The target was small ribosomal subunit protein uS15 from Streptococcus.

Target sequence: MAISKEKKNEIMAQYARHEGDTGSVEVQVAVLTWEINHLNDHIKQHKKDHATYRGLMKKIGRRRNLLAYLRRTDVNRYRELIHSLGLRR

Starting minibinder sequence: PTAKELFLKLQNSSGEEFLEALEILLKKDISEEEFFEAISHLDFRKMSAEQSDGVLDVMEEVMRRKRERQ

Here is the predicted structure of the unmutated complex.
């Protein structure tokens, strides 16, 4: 369930705000969104794995908090991120 | 309506319809077991951030009630 180093590097290249950016809100939210989607695939095959459901909910909560922070501090970055991740519509 | 039906409505709606389902779920006395069983029918890849946050809100209420009973 852990994101591969290669996939994380792809996400960082796509969402980094500057070269070498490994910790911006955009990168963190993008990594969490990928992880949420991949945990979803796991739980569909293992519906009784409550520990994985708890991990999934933790990632959703962390993403919620980061998005709230970005919306509060820079609404234009928030809108661009939501659009690029497909989290609206 | 069952918890499953309400969670599917959270997944498949927005606006007023979504808020109505969320309010009902928050008031419904759902056990931890019922919660996980109901959400096993959801596809989180299809869900918006708002819809996923709604499921999290319900889980937080379920866990709050569990702590109160312990």
């Amino acid at each position: 369930m852990a994101i591969s180093k290669e996939k994380k590097n792809e996400i960082m290249a796509q969402y980094a705000r500057h070269e070498g950016d490994t910790g911006s809100v955009e990168v963190q939210v993008a990594v969490l969104t990928w992880e949420i989607n991949h945990l979803n695939d796991h739980i569909k095959q293992h519906k009784k794995d409550h520990a994985t459901y708890r991990g999934l909910m933790k990632k959703i909560g962390r993403r919620r908090n980061l998005l709230a922070y970005l919306r509060r501090t820079d609404v234009n970055r928030y809108r661009e991120l939501i659009h690029s991740l497909g989290l609206r519509r | 309506p069952t918890a499953k039906e309400l969670f599917l409505k959270l997944q498949n709606s927005s606006g007023e319809e979504f808020l109505e389902a969320l309010e009902i779920l928050l008031k419904k006395d759902i056990s931890e077991e019922e919660f996980f069983e109901a959400i096993s029918h959801l596809d989180f890849r299809k869900m918006s951030a708002e819809q996923s946050d709604g499921v999290l809100d319900v889980m937080e209420e379920v866990m709050r009630r569990k702590r109160e009973r312990q």

All structures and binding outcomes described here were predicted by computer, and none was measured.

The first step made three swaps in the binder: S40Y, R45H and L56E. S40 had rested against the target's K47, while R45, in a loop, had touched target N37 and N40 and formed a salt bridge with target D41. L56, on helix 4, had lain against target M57, I60 and R64. The variant scored far below the starting design, which remained the running best. It could not be placed reliably on the target. Putting a charge into a hydrophobic contact and removing a salt bridge partner were both plausible causes.

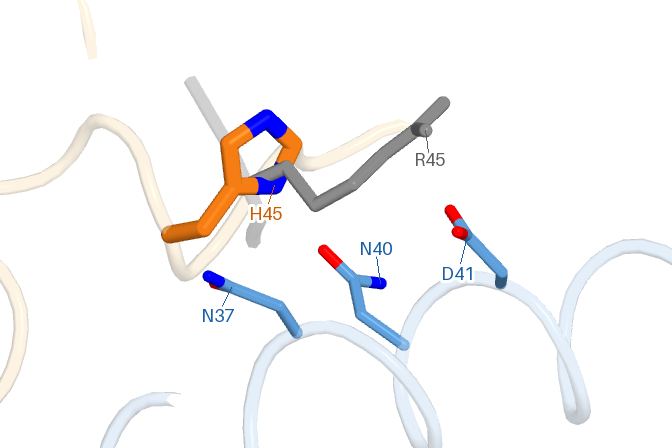
The R45H swap beside target N37, N40 and D41, with the old side chain in gray, the new one in orange and target residues in blue. Dashes in these pictures mark polar contacts in a single prediction; a bond that most other predictions lack is treated as absent in the text.

The second step combined A21V, F36Y, D43N and E60R. In the binder, A21 had made no lasting target contact, F36 had leaned on target H50, Y53 and R54, and E60 had grazed target R64. D43 had formed a hydrogen bond to target N40 and a salt bridge to target K44. This design was predicted to bind better and became the running best. Y36 added hydrogen bonds to target R54 and the backbone of target Y53, and binder L42 gained a backbone hydrogen bond with target N40. These gains may have outweighed the lost salt bridge at N43 and the placement of R60 near the target's similarly charged R64, though no swap could be credited alone.

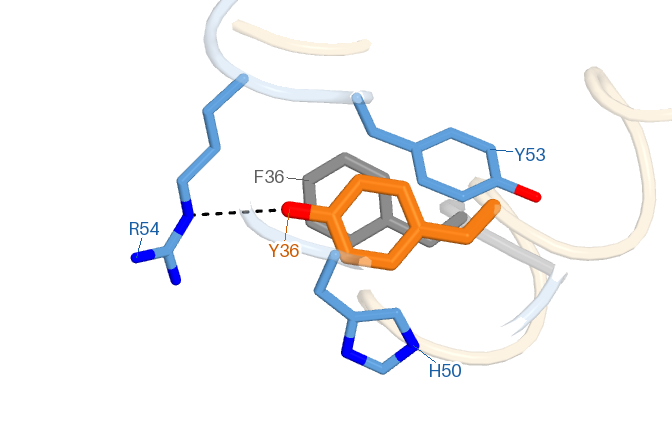
The F36Y swap with target H50, Y53 and R54.

Next came H41F alone, at a helix 3 position that had only brushed the target's K47. The variant was superior by the score and was carried forward. F41 made just glancing contact with target K44 and K47, and binder F44 lost its contact with target M57, so the contacts did not explain the gain.

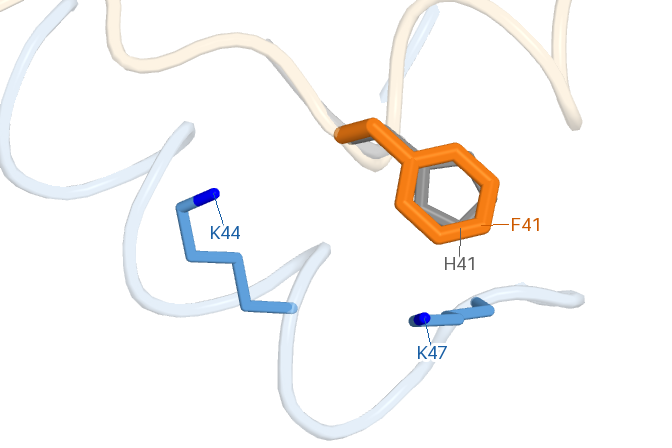
The H41F swap near target K44 and K47.

The fourth step tried F44H in the binder's loop. The phenylalanine had nestled against target N40, L56 and I60 and shared a backbone hydrogen bond with that asparagine. The design was predicted to bind far worse and was dropped. No dependable binding pose emerged. Histidine is also a ring, but a smaller and more polar one, which suggested that the target's leucine and isoleucine needed a substantial hydrophobic partner.

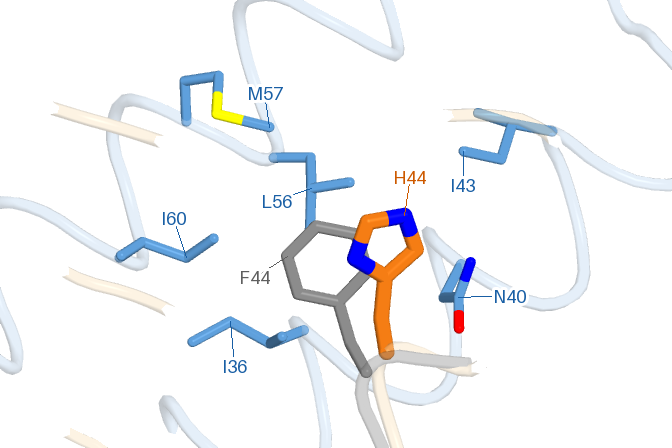
The F44H variant laid onto the earlier pose, with target I36, N40, I43, L56, M57 and I60.

E32L, R45A, A49G and D53N were then tested together. Binder E32, R45 and D53 had formed salt bridges with target R54, D41 and R64, respectively, and A49 had bonded backbone to backbone with target L87. The result was far inferior by the score, leaving the running best unchanged. The binder shifted on the target: L32 held no stable contact, G49 only skimmed the surface, A45 still touched target N37, and N53 made a hydrogen bond to target R64. Losing the charge pairs probably hurt, and flexible glycine may also have loosened helix 4.

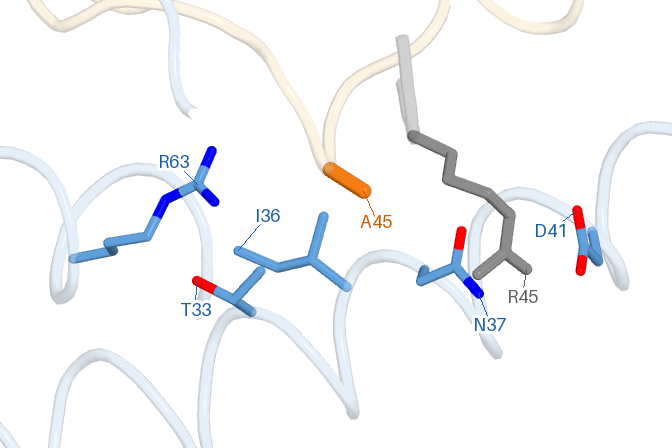
The R45A swap with target T33, I36, N37, D41 and R63.

The sixth step made E33D, Y36F and M59F. E33 had grazed target H50, Y36 had lain against target H50 and Y53 with a hydrogen bond to target R54, and M59 had touched target R54 and M57. The variant scored about level with the running best and was not kept. D33 stayed peripheral, F36 retained only target Y53, and F59 retained target M57. The tyrosine hydroxyl therefore seemed dispensable, unless another change masked its loss.

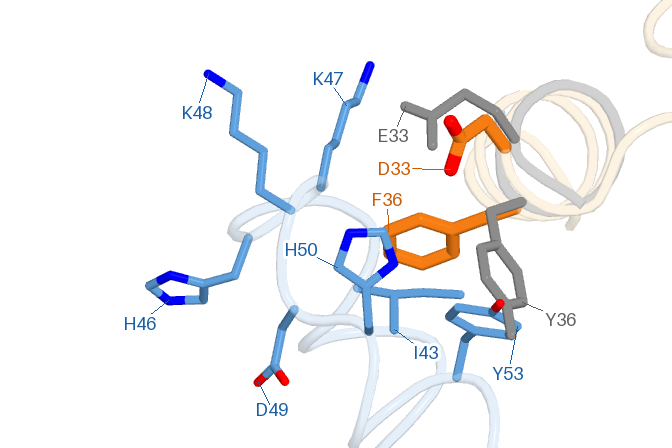
The Y36F and E33D swaps, with target residues including K47, H50 and Y53.

D57E followed, lengthening by one carbon a helix 4 side chain that had formed a salt bridge with the target's R64. It scored far below the running best and was discarded. E57 kept the salt bridge, but binder A49 traded its backbone bond with target L87 for one with target R88. The longer side chain may have preserved the charge pair at the cost of nudging helix 4. Even a chemically conservative swap could be costly.

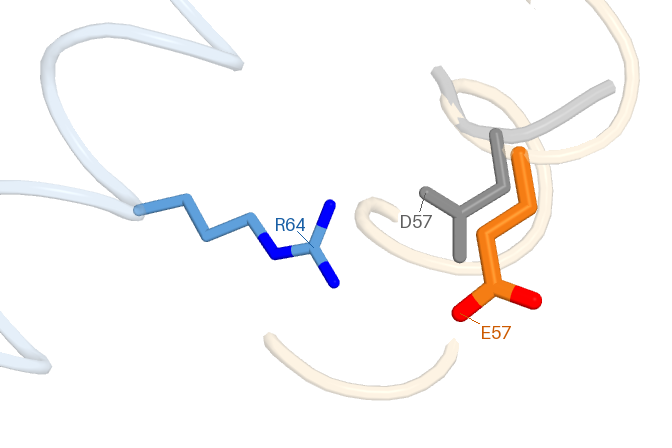
The D57E swap beside target R64.

The eighth step grouped E33Q, N43Y, S48E and D57T. E33 had lightly touched target H50, as N43 had target N40 and K44. S48 had rested on target R89, and D57 had paired with target R64. Binding was predicted to be far worse, and none of the swaps was kept. Without a trustworthy pose, new contacts could not be read. Loss of the D57 salt bridge was a reasonable suspect, given how sensitive that position had just proved.

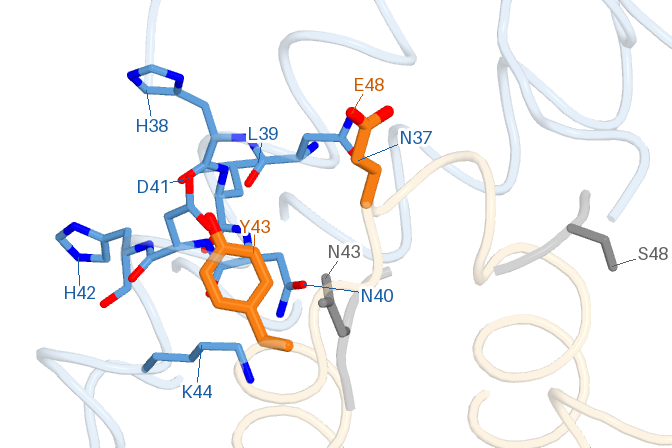
The variant with N43Y and S48E laid onto the earlier pose, with target residues including N37, N40, D41 and K44.

The ninth step changed helix 4 through A49V, S52T and M59Y. A49 had bonded to the backbone of target L87, S52 had touched target I60, and M59 had met target R54 and M57. The score was essentially unchanged, so the running best stood. V49 reached target L67 and L87 and bonded to the backbone of target R88, while T52 and Y59 stayed on target I60 and M57, respectively. Binder V55 lost its contact with target M57, so gains and losses may have cancelled.

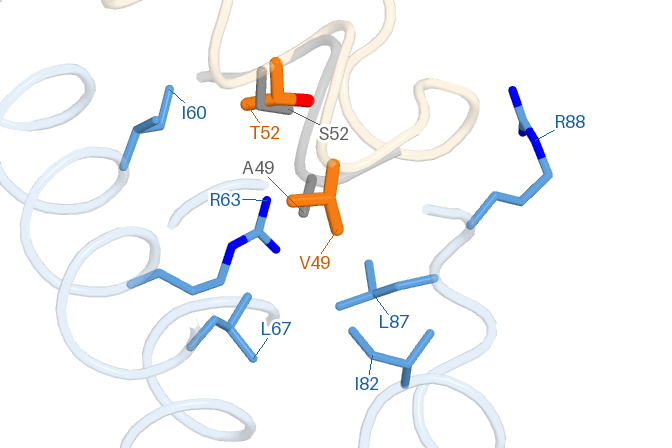
The A49V and S52T swaps with target I60, R63, L67, I82, L87 and R88.

S40N, K46Y and V55E came next. S40 had sat against target K47 and Y53, K46 had lacked a regular partner, and V55 had pressed on target M57. The design was far inferior by the score and was set aside. Its position on the target was uncertain. A carboxylate facing the nonpolar methionine was a likely liability, although the other swaps could have contributed.

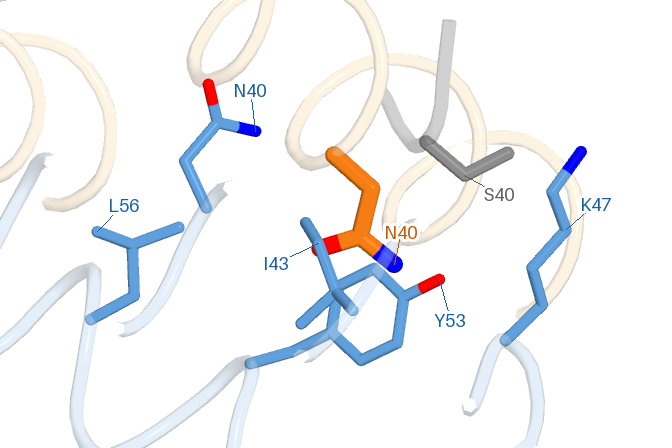
The variant with S40N laid onto the earlier pose, with target N40, I43, K47, Y53 and L56.

The eleventh step, V55Y, changed only that valine against the target's M57. It scored far below the running best, and valine stayed. Despite its size, Y55 hardly reached the methionine, and the backbone hydrogen bonds from binder L42 to target N40 and from binder A49 to target L87 disappeared. The ring probably did not fit where the compact valine had, disturbing contacts farther along the interface.

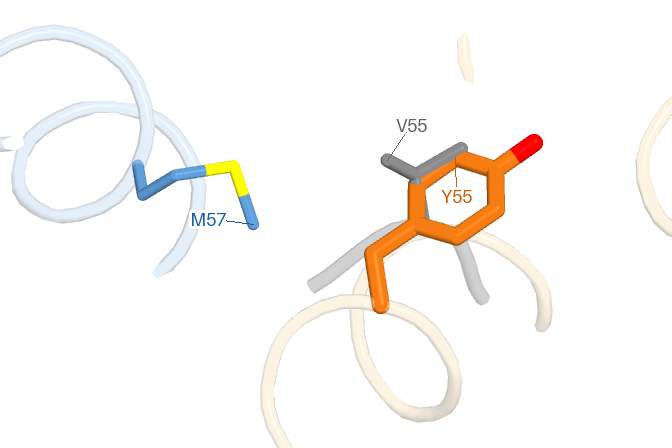
The V55Y swap beside target M57.

L56A then shortened the neighboring binder residue, which had covered target M57 and I60. This variant was predicted to bind far worse and was not retained. A56 made only faint contact with either residue. Alanine suits a helix well, so the likelier problem was lost hydrophobic packing. That reading also fitted the earlier variant containing L56E.

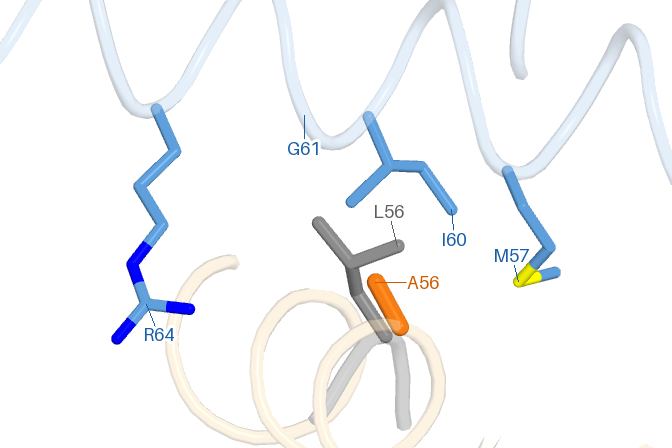
The L56A swap with target M57, I60, G61 and R64.

The thirteenth step brought together E33D, N43E and M59Y. E33 had skimmed target H50, N43 had brushed target N40 and K44, and M59 had leaned on target R54 and M57. The design scored above the running best and replaced it. E43 formed a salt bridge with target K44, Y59 lay against target M57, and D33 remained marginal. Binder S40 also gained a backbone hydrogen bond with target K44, and binder K66 no longer sat near the target's positive R54. Better charge matching may have helped, but the step isolated no single cause.

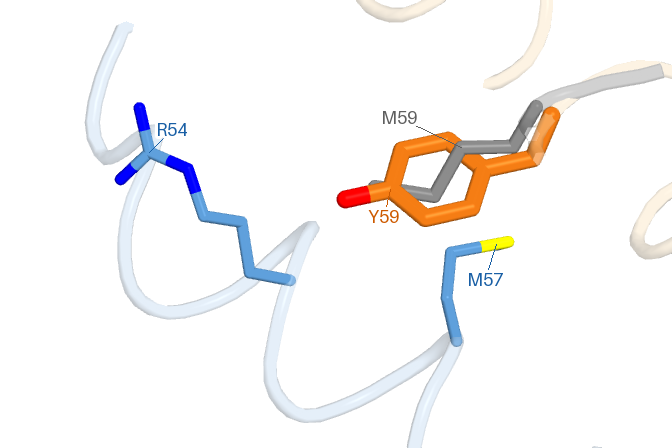
The M59Y swap with target R54 and M57.

E43Q next removed the charge from the binder glutamate that had paired with target K44. Predicted binding was about the same, and E43 was retained. Q43 only grazed target N40 and K44. Because the salt bridge could be lost at so little cost, it was unlikely to account for the preceding gain by itself.

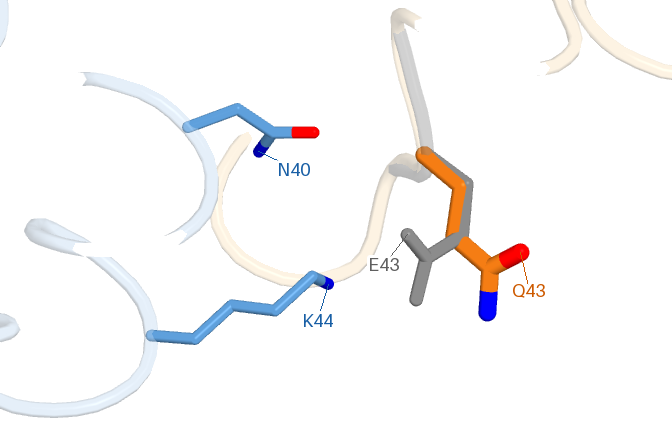
The E43Q swap near target N40 and K44.

The fifteenth step, D33E, restored the original residue at a helix 3 position in slight contact with target H50. It scored on a par with the running best, which kept D33. E33 touched the histidine just as lightly, suggesting that the length of this acidic side chain mattered little at the edge of the interface.

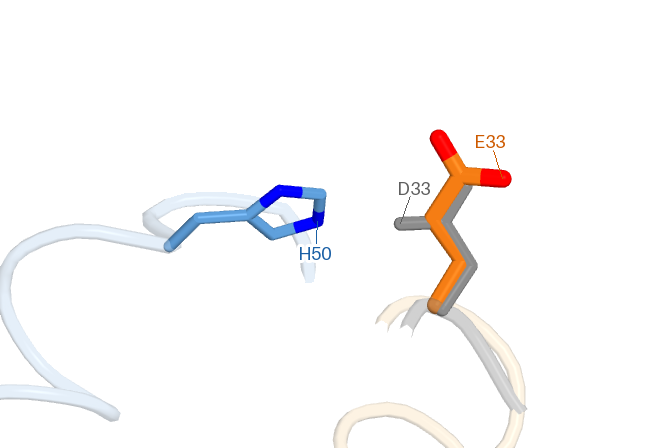
The D33E swap beside target H50.

Y36E, A49L and S52Q were tried next. Y36 had rested on target H50 and Y53, A49 had bonded to the backbone of target L87, and S52 had barely reached target I60 and R63. The variant was comparable by the score and was not adopted. E36 made hydrogen bonds to target H50 and the backbone of target D49 and H50. L49 lay against target L67, L87 and R88, and Q52 bonded to target R63. Meanwhile, binder I39 and S40 lost contact with target Y53, so the new interactions may simply have replaced old ones.

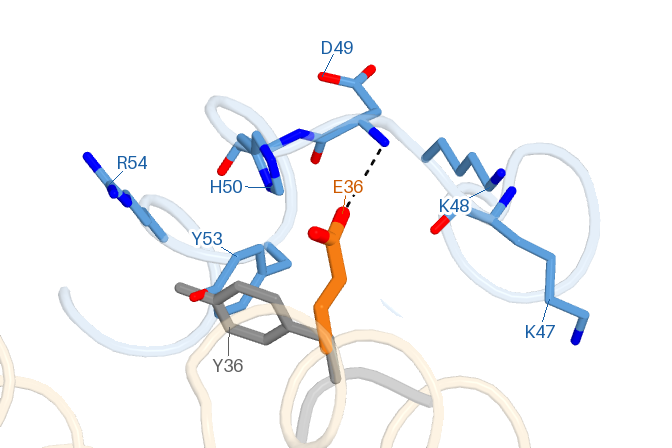
The Y36E swap with target K47, K48, D49, H50, Y53 and R54.

The seventeenth step made L42N, D53W and Y59L. L42 had shared backbone hydrogen bonds with target N40 and K44, D53 had formed a salt bridge with target R64, and Y59 had touched target M57. The design scored far below the running best and was abandoned. No reliable complex was predicted. Exchanging a small acid for bulky tryptophan beside the arginine was a plausible cause, consistent with the earlier variant containing D53N, though neither swap was tested alone.

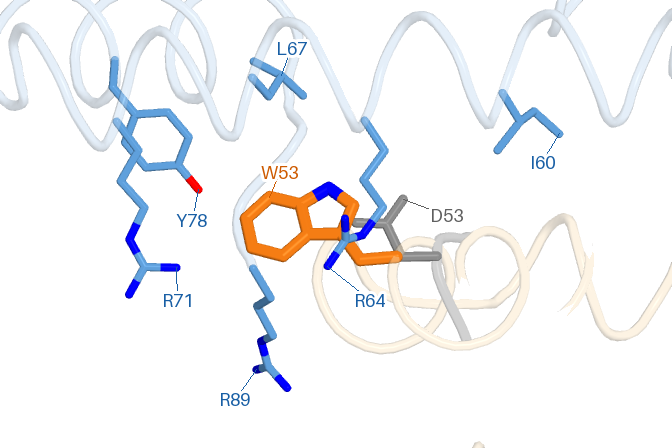
The D53W swap with target I60, R64, L67, R71, Y78 and R89.

Another step combined R45Y, S48Y and A49V. R45 had engaged target N37 and paired with target D41, S48 had touched target R89, and A49 had bonded to the backbone of target L87. It was predicted to bind far worse, so the running best held. The binder found no convincing placement. Since A49V had appeared earlier in a tolerated combination, suspicion fell on the loop tyrosines, particularly the one that displaced the arginine of a salt bridge.

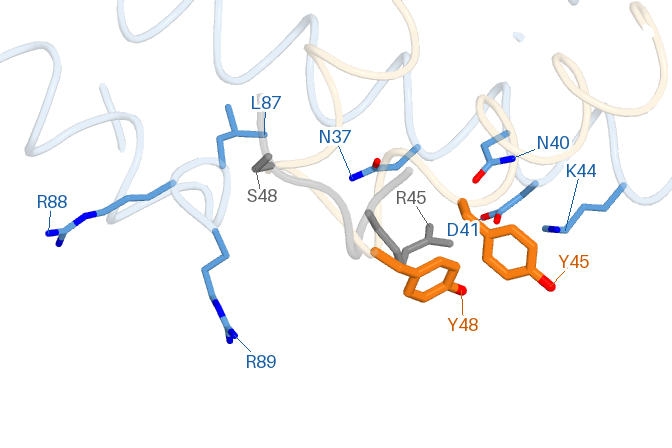
The variant with S48Y and R45Y laid onto the earlier pose, with target residues including N37, D41, L87 and R89.

The nineteenth step made L42P, M47F, S52T and R60H. L42 had formed backbone hydrogen bonds with target N40 and K44, M47 had skimmed target G86 and L87, S52 had grazed target I60 and R63, and R60 had sat near target R64. The variant was far inferior by the score and was rejected. The binder moved, with F47 brushing target R88, T52 meeting target R64 and H60 holding no lasting contact. P42 touched target K44 but lacked the backbone bonds. Proline's rigid ring may have reshaped the loop, outweighing any relief of charge repulsion at position 60.

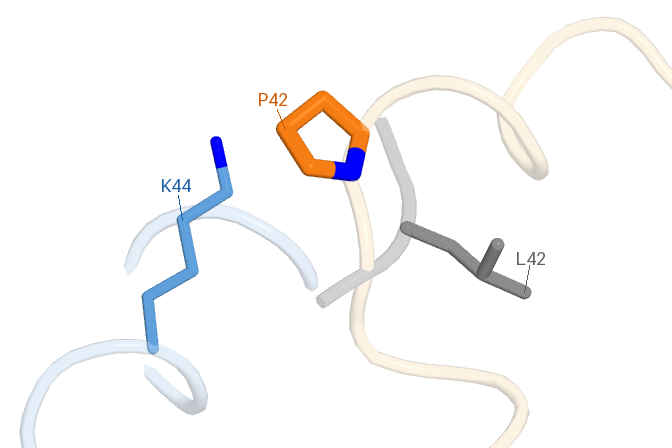
The L42P swap beside target K44.

The best design overall came from the thirteenth step. It differed from the start by A21V, E33D, F36Y, H41F, D43E, M59Y and E60R, was predicted to bind far better, and had a confidently modelled interface.

Final sequence: PTAKELFLKLQNSSGEEFLEVLEILLKKDISEDEFYEAISFLEFRKMSAEQSDGVLDVYREVMRRKRERQ

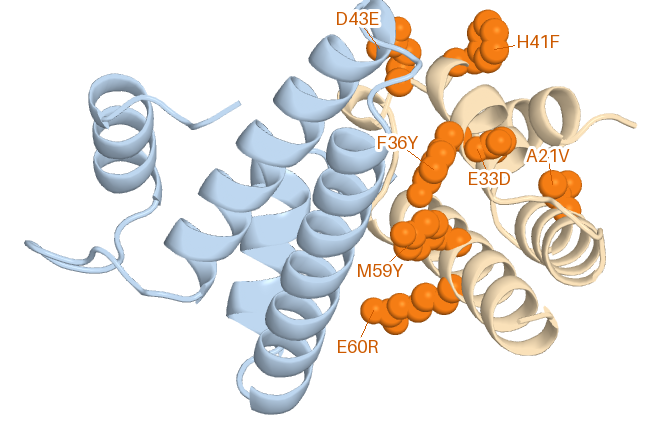
The whole final complex, with the target in pale blue, the binder in pale orange and side chains that differ from the start as orange spheres.

For this target, the predictions favored a closely fitted hydrophobic center. Binder F44 supplied a nonpolar ring against target I36, L56 and I60, V55 a compact side chain against target M57, and binder L56 a longer aliphatic one across target M57 and I60. Single swaps gave the clearest warnings here: a polar ring at 44, a bulky ring at 55 and a shortened side chain at 56 were each predicted to weaken binding greatly.

Around that center, the predictions favored aspartates at binder 53 and 57 facing target R64, with even glutamate disfavored at 57. They also favored arginine at binder 45 facing target D41, and a loop whose backbone at 42 and 44 could hydrogen-bond with the target around its N40. The evidence for positions 42, 45 and 53 came only from combined swaps, but it argued against removing those charges or putting proline at 42. Phenylalanine was preferred to histidine at binder 41, for no evident structural reason. Binder positions 33, 36, 43, 49, 52 and 59 accepted some alternatives, although new contacts there did not reliably improve predicted binding.